The target is a YlbF family regulator from Halobacteria.

Target sequence: MSESVSEAPAVEASLQAFIETLRDSETYQQFVDASEQLEADEEAQSLLETYQEKQQELQRDEFDSSVMSELQELQTELSNNETIQQHRAAQEELVALLEQTNDVISEQIRREFAQSSGGGCC

Starting minibinder sequence: SFFPIFYEEVMLLILNILIKIFEAYTGKPVDREKALKIFEKYVDKPDGKSPEEIAKEILKEVLEN

Modelled complex:
């Protein structure tokens, strides 16, 4: 099929434009930076691993009061670790941006289809 | 949990946006259930690639059948 592929370059250009815009955004760069700092922070990584292990222990051992007490102490330590909190905050901002982007695109598509169909309500 | 340290939520959101852009330009629907199955393959092995690189690869794989 030699379909001249005139739409393939336009689709690729649009996909690439989104990816580059995302990469250039301050929100995405802050997420990448926070992720790199978290990966390089041995104390934060150890704390997260210990927390995950204790959560798994609680699931296997229905209600162990000593495991629950350790989880509460670990949760306090997680809340006080700046590297972990910076990553959480950066991820939350990026998720919000992506959800807003997704909603905006969906609304534009709906408006264009409603416009083409004769302007009914939707 | 409140402290996920992974790219999977970010990758899924980026993938959804890429799918919408593709559908808007081509008028052809993307099989989202197939995209989610392929996404699950990448969640276990993020391998240092950035979330947007992985999302673009997933879209390409979905389109290949």
């Amino acid at each position: 099929m030699s379909e001249s592929v005139s739409e393939a370059p336009a689709v690729e250009a649009s996909l690439q434009a989104f990816i580059e815009t995302l990469r250039d955004s301050e929100t995405y760069q802050q997420f990448v930076d926070a992720s790199e700092q978290l990966e390089a922070d041995e104390e934060a990584q150890s704390l997260l691993e210990t927390y995950q292990e204790k959560q798994q222990e609680l699931q296997r051992d229905e209600f162990d009061s000593s495991v629950m007490s350790e989880l509460q102490e670990l949760q306090t330590e997680l809340s006080n670790n700046e590297t972990i909190q910076q990553h959480r905050a950066a991820q939350e901002e990026l998720v919000a941006l992506l959800e807003q982007t997704n909603d905006v695109i969906s609304e534009q598509i709906r408006r264009e289809f409603a416009q083409s169909s004769g302007g009914g309500c939707c | 949990s409140f402290f996920p340290i992974f790219y999977e939520e970010v990758m899924l959101l980026i993938l959804n946006i890429l799918i919408k852009i593709f559908e808007a330009y081509t008028g052809k629907p993307v099989d989202r259930e197939k995209a989610l199955k392929i996404f699950e393959k990448y969640v276990d092995k993020p391998d240092g690639k950035s979330p947007e690189e992985i999302a673009k690869e997933i879209l390409k794989e979905v389109l290949e059948n």

All structures and effects described here are computed predictions, and none rests on a binding measurement.

The first variant combines two binder edits, S1T and A24K. S1, in the N-terminal loop, has no steady contact with the target, while A24, in helix 1, packs against target I109. Predicted affinity is essentially unchanged. T1 remains free of the target, and K24 gives up the I109 contact for a hydrogen bond to target Q108. A small hydrophobic contact and a polar one may be of similar worth here. The starting design remains the parent sequence, the best so far and the one on which each new variant is built.

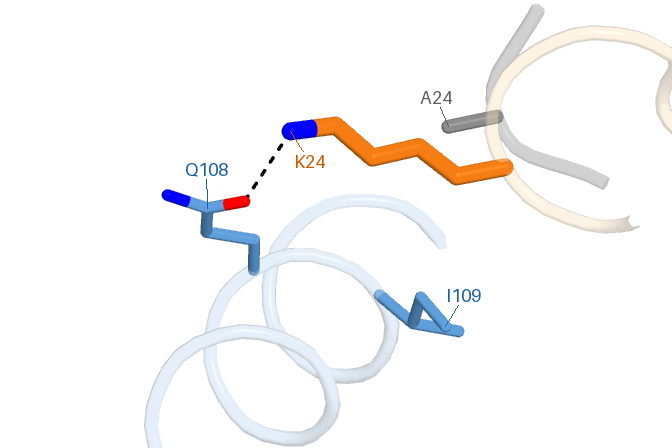
The A24K edit beside target Q108 and I109, with the old side chain in gray, the new one in orange and target residues in blue. Only one of the repeated predictions is pictured each time, with dashes for its possible hydrogen bonds; the description keeps to bonds found in a majority of the models.

E52Y alters a glutamate in binder helix 3 that packs against target I19, R23 and Y28, forms a salt bridge with R23 and hydrogen-bonds to Y28. Predicted affinity falls, and the edit is dropped. The tyrosine packs against the same residues and hydrogen-bonds to R23, but the salt bridge and the bond to Y28 are gone. The neighboring binder residue E53 also loses its salt bridge with R23. The likely reason for the fall is that this arginine is better served by negative charge than by a neutral ring.

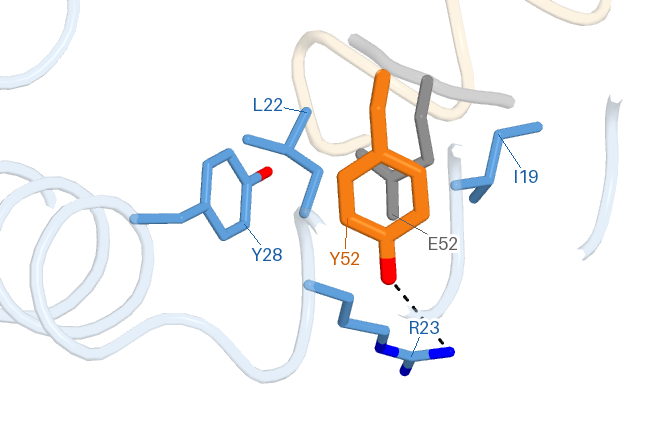
The E52Y edit with target I19, L22, R23 and Y28.

S1N returns to the binder's first residue, which makes no lasting contact with the target. The variant is predicted to bind about as well as the parent sequence and is not kept. The asparagine only grazes target Q52, and such a light touch from a chain end probably contributes little.

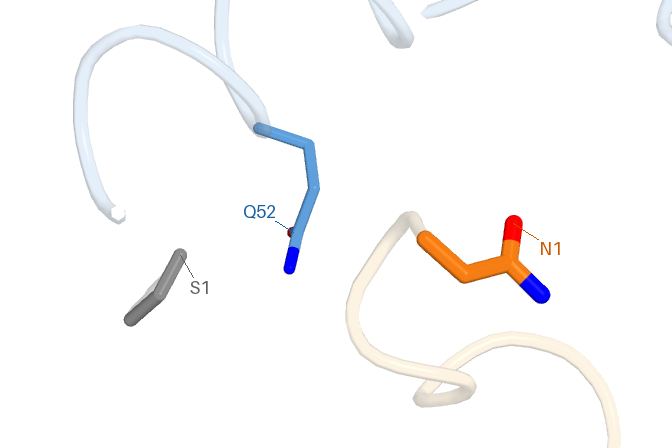
The S1N edit near target Q52, with the old binder laid onto the new pose.

The next variant pairs E9D in binder helix 1 with L59Y in helix 3. In the parent sequence, E9 rests against target V95 and L59 against target L15. Predicted affinity falls sharply, and the pair is discarded. No reliable bound arrangement emerges, so the new contacts cannot be described. Aspartate is shorter than glutamate and less favorable in a helix, while tyrosine may be too bulky for the leucine's place. Either edit, or both, could be responsible.

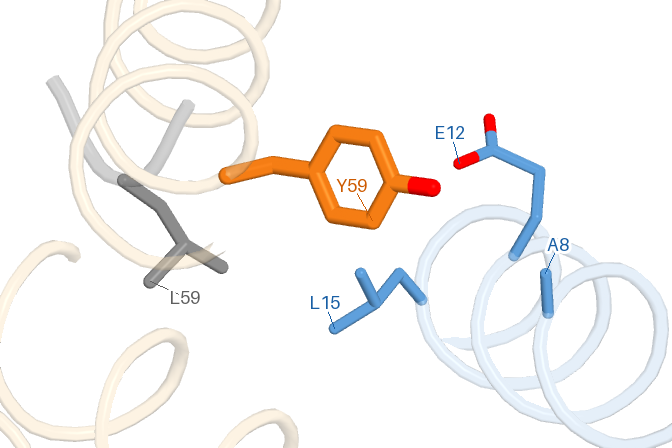
The L59Y edit with target A8, E12 and L15, with the variant laid onto the earlier design's pose.

E9I replaces the same binder glutamate, which lies against target V95, with a branched hydrophobic residue. There is no appreciable change in predicted affinity, and the parent sequence stands. The isoleucine only brushes target Q91 and V95, while binder Y7 gains a contact with target S35. Position 9 seems too peripheral for added hydrophobicity to pay off.

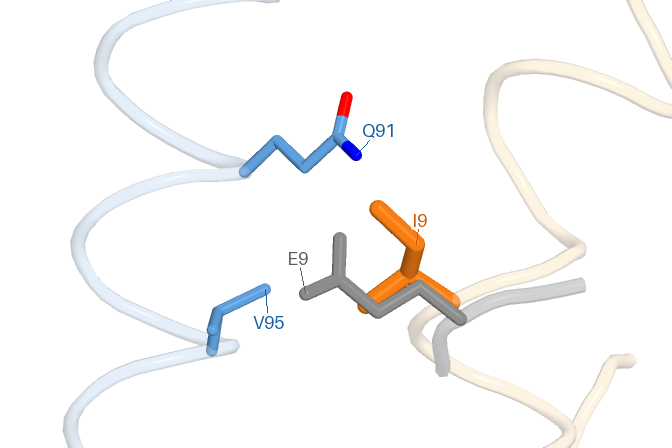
The E9I edit with target Q91 and V95.

K56L edits a lysine in binder helix 3 that forms a salt bridge with target E12, hydrogen-bonds to Q16 and packs against I19. Predicted affinity rises, and this variant becomes the parent sequence. The leucine keeps the I19 contact and loses both polar interactions, so the contacts alone do not explain the gain. One possibility is that exposed lysine interactions are worth little in competition with water, whereas leucine offers I19 a less flexible, fully nonpolar partner and suits the helix well.

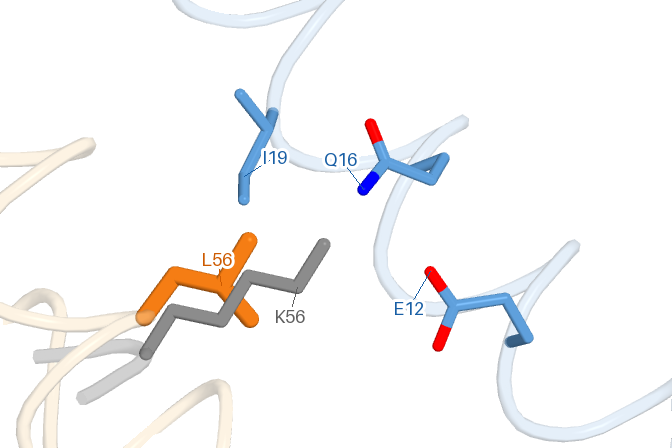
The K56L edit with target E12, Q16 and I19.

F2N removes an aromatic ring from the binder's N-terminal loop, where it lies against target Q45, L48, E49 and Q52. Predicted affinity holds level, and the edit is not adopted. The asparagine makes no persistent contact with the target. That so much packing can disappear without a clear cost suggests that the ring sits loosely on this largely polar patch.

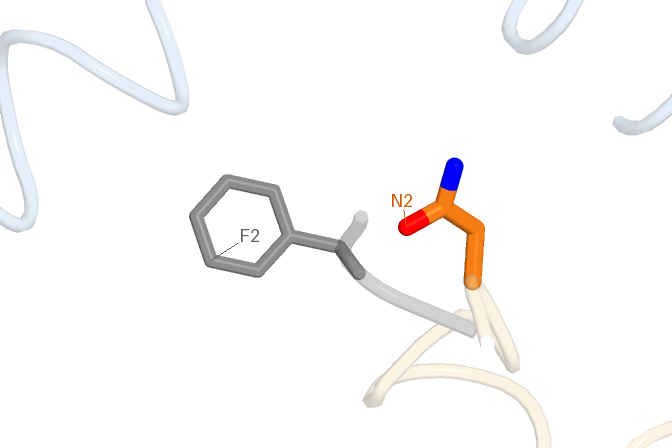
The F2N edit, with the old binder laid onto the new pose and no target residue close enough to be drawn.

Y7H and Y25A together replace tyrosines at opposite ends of binder helix 1. Y7 packs against target F31 and S35, while Y25 packs against target A10, V11 and S14 and hydrogen-bonds to S14. The result is a rise in predicted affinity, and both edits join K56L in the parent sequence. H7 retains the F31 contact, A25 barely reaches V11, and binder V10 gains a contact with target Q91. Smaller side chains may let the helix settle more comfortably against the target, although the mostly reduced contacts offer no clear explanation. Neither edit is tested alone, so the gain belongs to the pair.

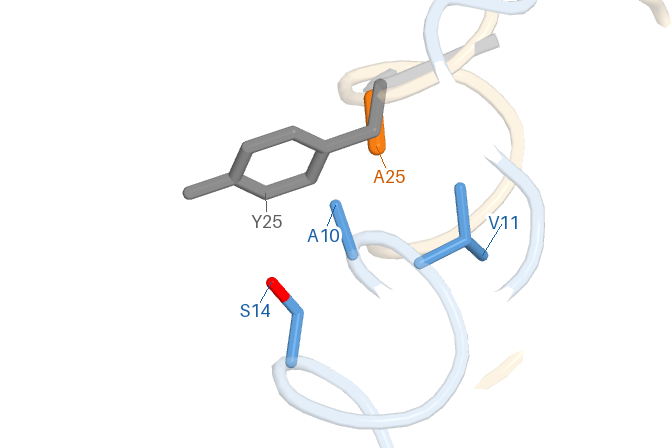
The Y25A edit with target A10, V11 and S14.

F2N is next combined with V10P. In the current parent sequence, binder F2 touches target L48 and Q52, and V10, early in helix 1, sits against target F31, Q91 and L94. Predicted affinity stays about the same, so neither edit is retained. N2 has no stable contact, while P10 keeps the valine's partners. Binder F3 loses its packing with target L38 and H87, and the backbone of binder F6 loses a hydrogen bond to target Q91. Proline lacks a backbone NH and may disturb the start of the helix, but its nonpolar ring appears to fill the valine's place adequately.

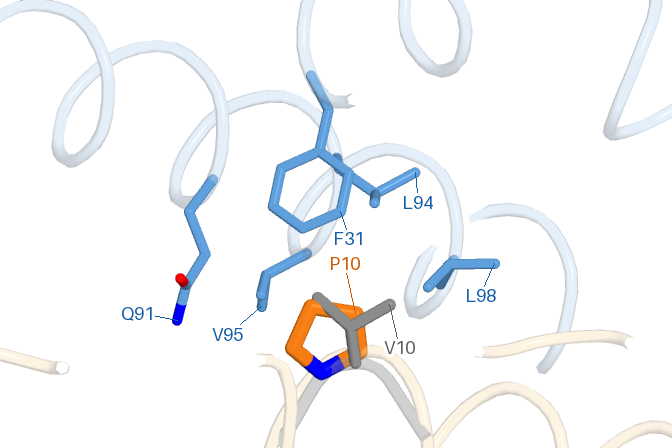
The V10P edit with target F31, Q91, L94, V95 and L98.

E9R reverses the charge of a binder residue that packs against target V95 and lies close to the like-charged target E99. The variant shows no real shift in predicted affinity and is set aside. The arginine keeps the V95 contact and forms a salt bridge with E99, while the contacts of binder F3 with target H87 and binder V10 with target Q91 are lost. The new ion pair may be too exposed to add much, or those losses may offset it.

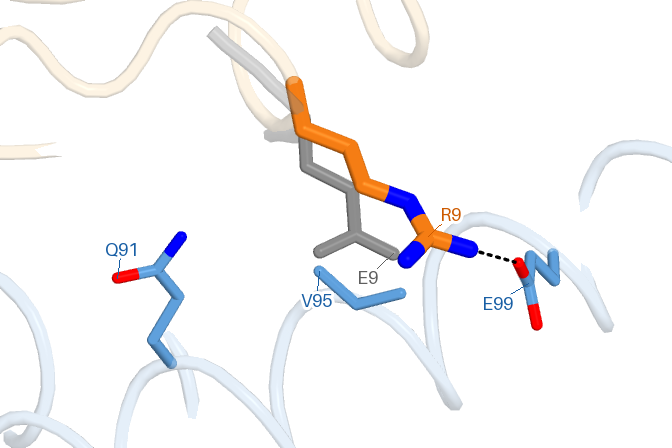
The E9R edit with target Q91, V95 and E99.

Another variant couples V10P with L63I. Binder V10 contacts target F31, Q91 and L94, whereas L63, in helix 3, has no regular partner on the target. Predicted affinity neither rises nor falls appreciably, leaving the parent sequence in place. I63 stays out of the interface and P10 preserves the valine's contacts. Binder F3 again loses target L38 and H87, and binder F6 its backbone bond to target Q91. The recurrence points to the proline as the cause and suggests that these N-terminal contacts are dispensable.

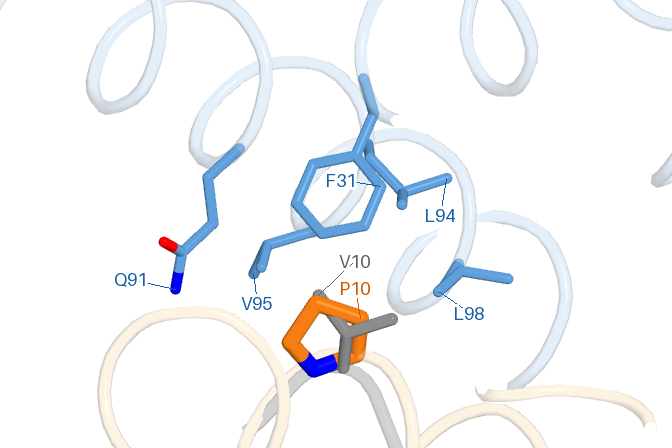
The V10P edit with target F31, Q91, L94, V95 and L98.

F22Y adds a hydroxyl group to a ring in binder helix 1 that packs against target V11. In predicted affinity the variant matches the parent sequence, and it is not carried forward. The tyrosine keeps the V11 contact, and far along the chain binder F3 gains target E39 and loses H87. The ring probably does the same job in both residues, with the hydroxyl finding no partner on the target.

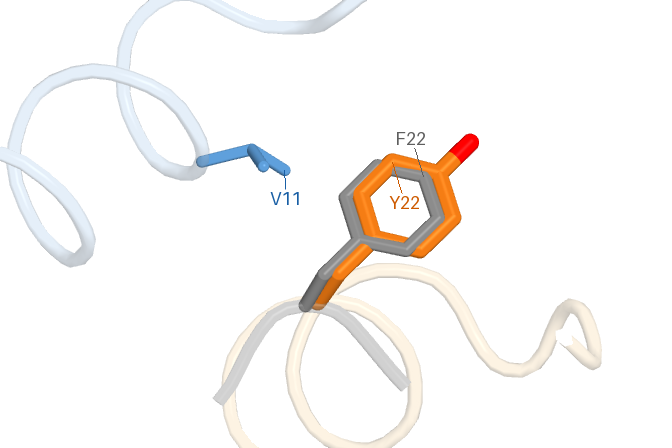
The F22Y edit with target V11.

A24V enlarges the binder alanine that touches target I109. This leaves predicted affinity much as it was, and the alanine stays. Despite its size, the valine makes no steady target contact, and binder F3 loses its packing with target L38 and H87. Together with the earlier lysine at position 24, this suggests that the I109 contact matters little.

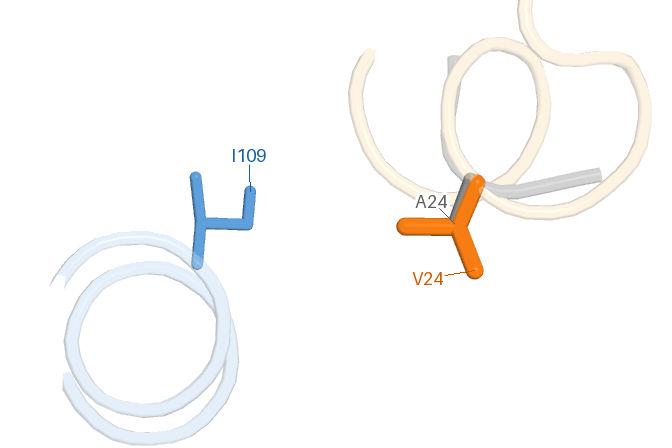
The A24V edit with target I109.

E9R is then paired with E64N. Binder E9 lies against target V95 and near E99, while E64, at the end of helix 3, has no consistent target contact. Predicted affinity is about unchanged, and the pair is not taken up. N64 remains away from the target, and R9 packs against V95, this time without a salt bridge to E99. The bridge's absence supports the view that it is a weak, intermittent interaction.

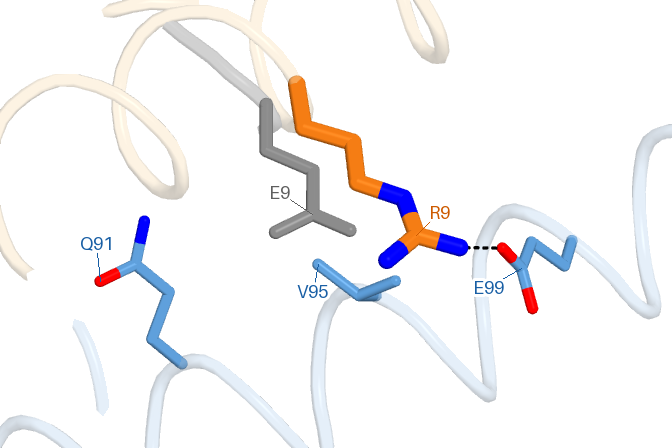
The E9R edit with target Q91, V95 and E99.

F2N and F6L replace two binder phenylalanines together. F2 contacts target L48 and Q52, and F6, in helix 1, packs against target H87 and Q91 and hydrogen-bonds to Q91 through its backbone. The computed affinity remains level, and the parent sequence is kept. N2 again leaves the target, whereas L6 reproduces both the packing and the hydrogen bond. Position 6 apparently does not need an aromatic ring, and a backbone bond can survive a change of side chain.

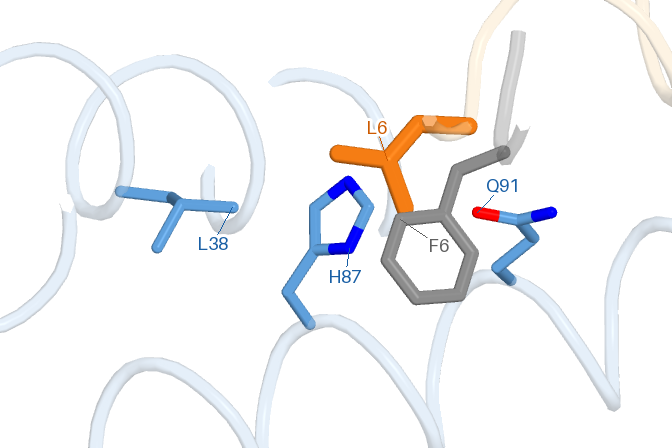
The F6L edit with target L38, H87 and Q91.

I21A shortens a side chain in binder helix 1 that packs against target S14, L15 and F18. Predicted affinity falls, so the isoleucine is retained. The alanine makes only slight contact with L15. Binder L59 also loses its contact with target L15, and binder F3 its contact with target H87. A methyl group probably leaves a gap over the hydrophobic surface of L15 and F18, loosening the region where binder helices 1 and 3 both meet the target.

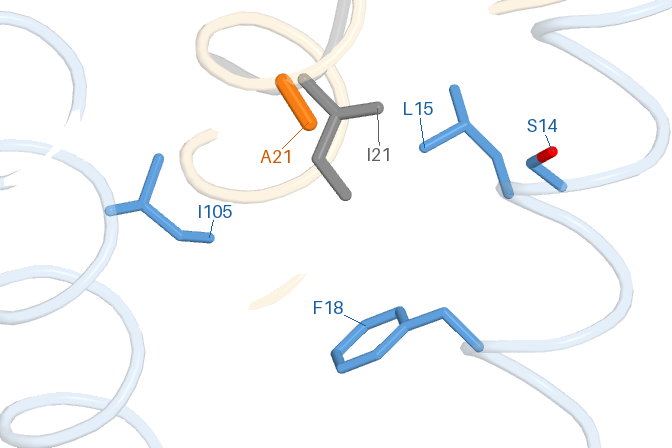
The I21A edit with target S14, L15, F18 and I105.

K60E reverses the charge of a lysine in binder helix 3 that only skims target E12. No meaningful difference appears in predicted affinity, and the edit is left out. The glutamate has no lasting target contact, while binder F2 gains packing with target Y51 and binder A25 with target V11. Position 60 is probably too exposed for its charge to matter much, even near an acidic target residue.

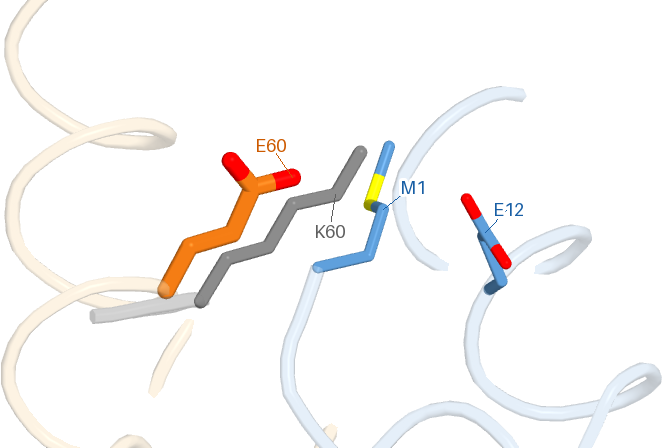
The K60E edit with target M1 and E12.

F2N is also tested with F22Y, altering the binder rings that contact target L48 and Q52 and target V11, respectively. Predicted affinity is comparable to that of the parent sequence, which is not replaced. N2 makes no steady contact and Y22 still packs against V11. Each edit is neutral alone, and their combination reveals no joint effect.

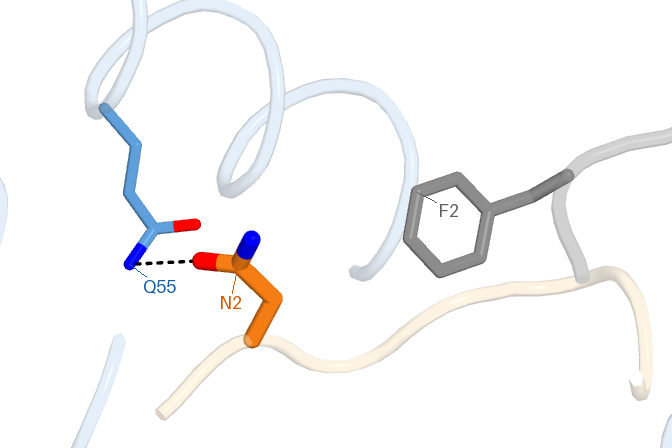
The F2N edit near target Q55, with the old binder laid onto the new pose.

The best design overall carries Y7H, Y25A and K56L. Its predicted affinity is higher than that of the starting design, and its interface is modelled with confidence.

Final minibinder sequence: SFFPIFHEEVMLLILNILIKIFEAATGKPVDREKALKIFEKYVDKPDGKSPEEIALEILKEVLEN

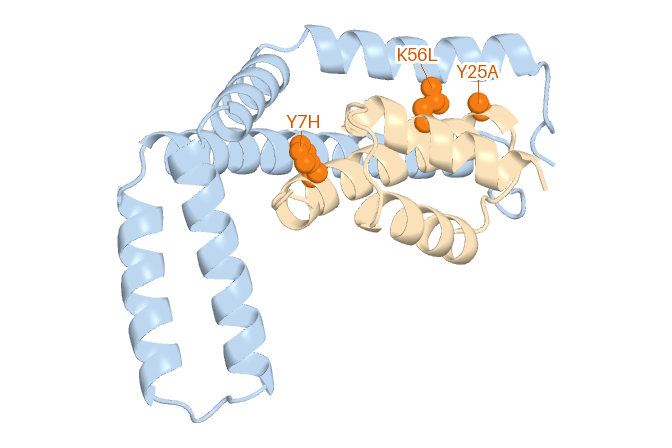
The final complex, with the target in pale blue, the binder in pale orange and the side chains that differ from the start as orange spheres.

Against this target, the predictions favor a binder helix with a continuous hydrophobic face. Binder L13, I14, I17, L18 and I21 cover a surface that includes target L15, F18, I19, L22, V95, L98 and I105, while binder N16 and K20 hydrogen-bond to target N102, and K20 also to S106. Of these binder positions only 21 is tested, and it favors the bulk of isoleucine over alanine. The importance of the others is inferred from their contacts.

On helix 3, the predictions favor an acidic residue at position 52, joining E53 against target R23, and leucine over lysine at position 56, against target I19. They also favor histidine at binder position 7 together with alanine at 25 over the original tyrosines. Binder positions 1, 2, 6, 9, 10, 22, 24, 60, 63 and 64 each accept at least one replacement without a clear predicted gain or loss, and new polar contacts at these margins bring no evident benefit. The changes to avoid, on these predictions, are shrinking I21, replacing the charge of E52 with a neutral ring, and combining E9D with L59Y.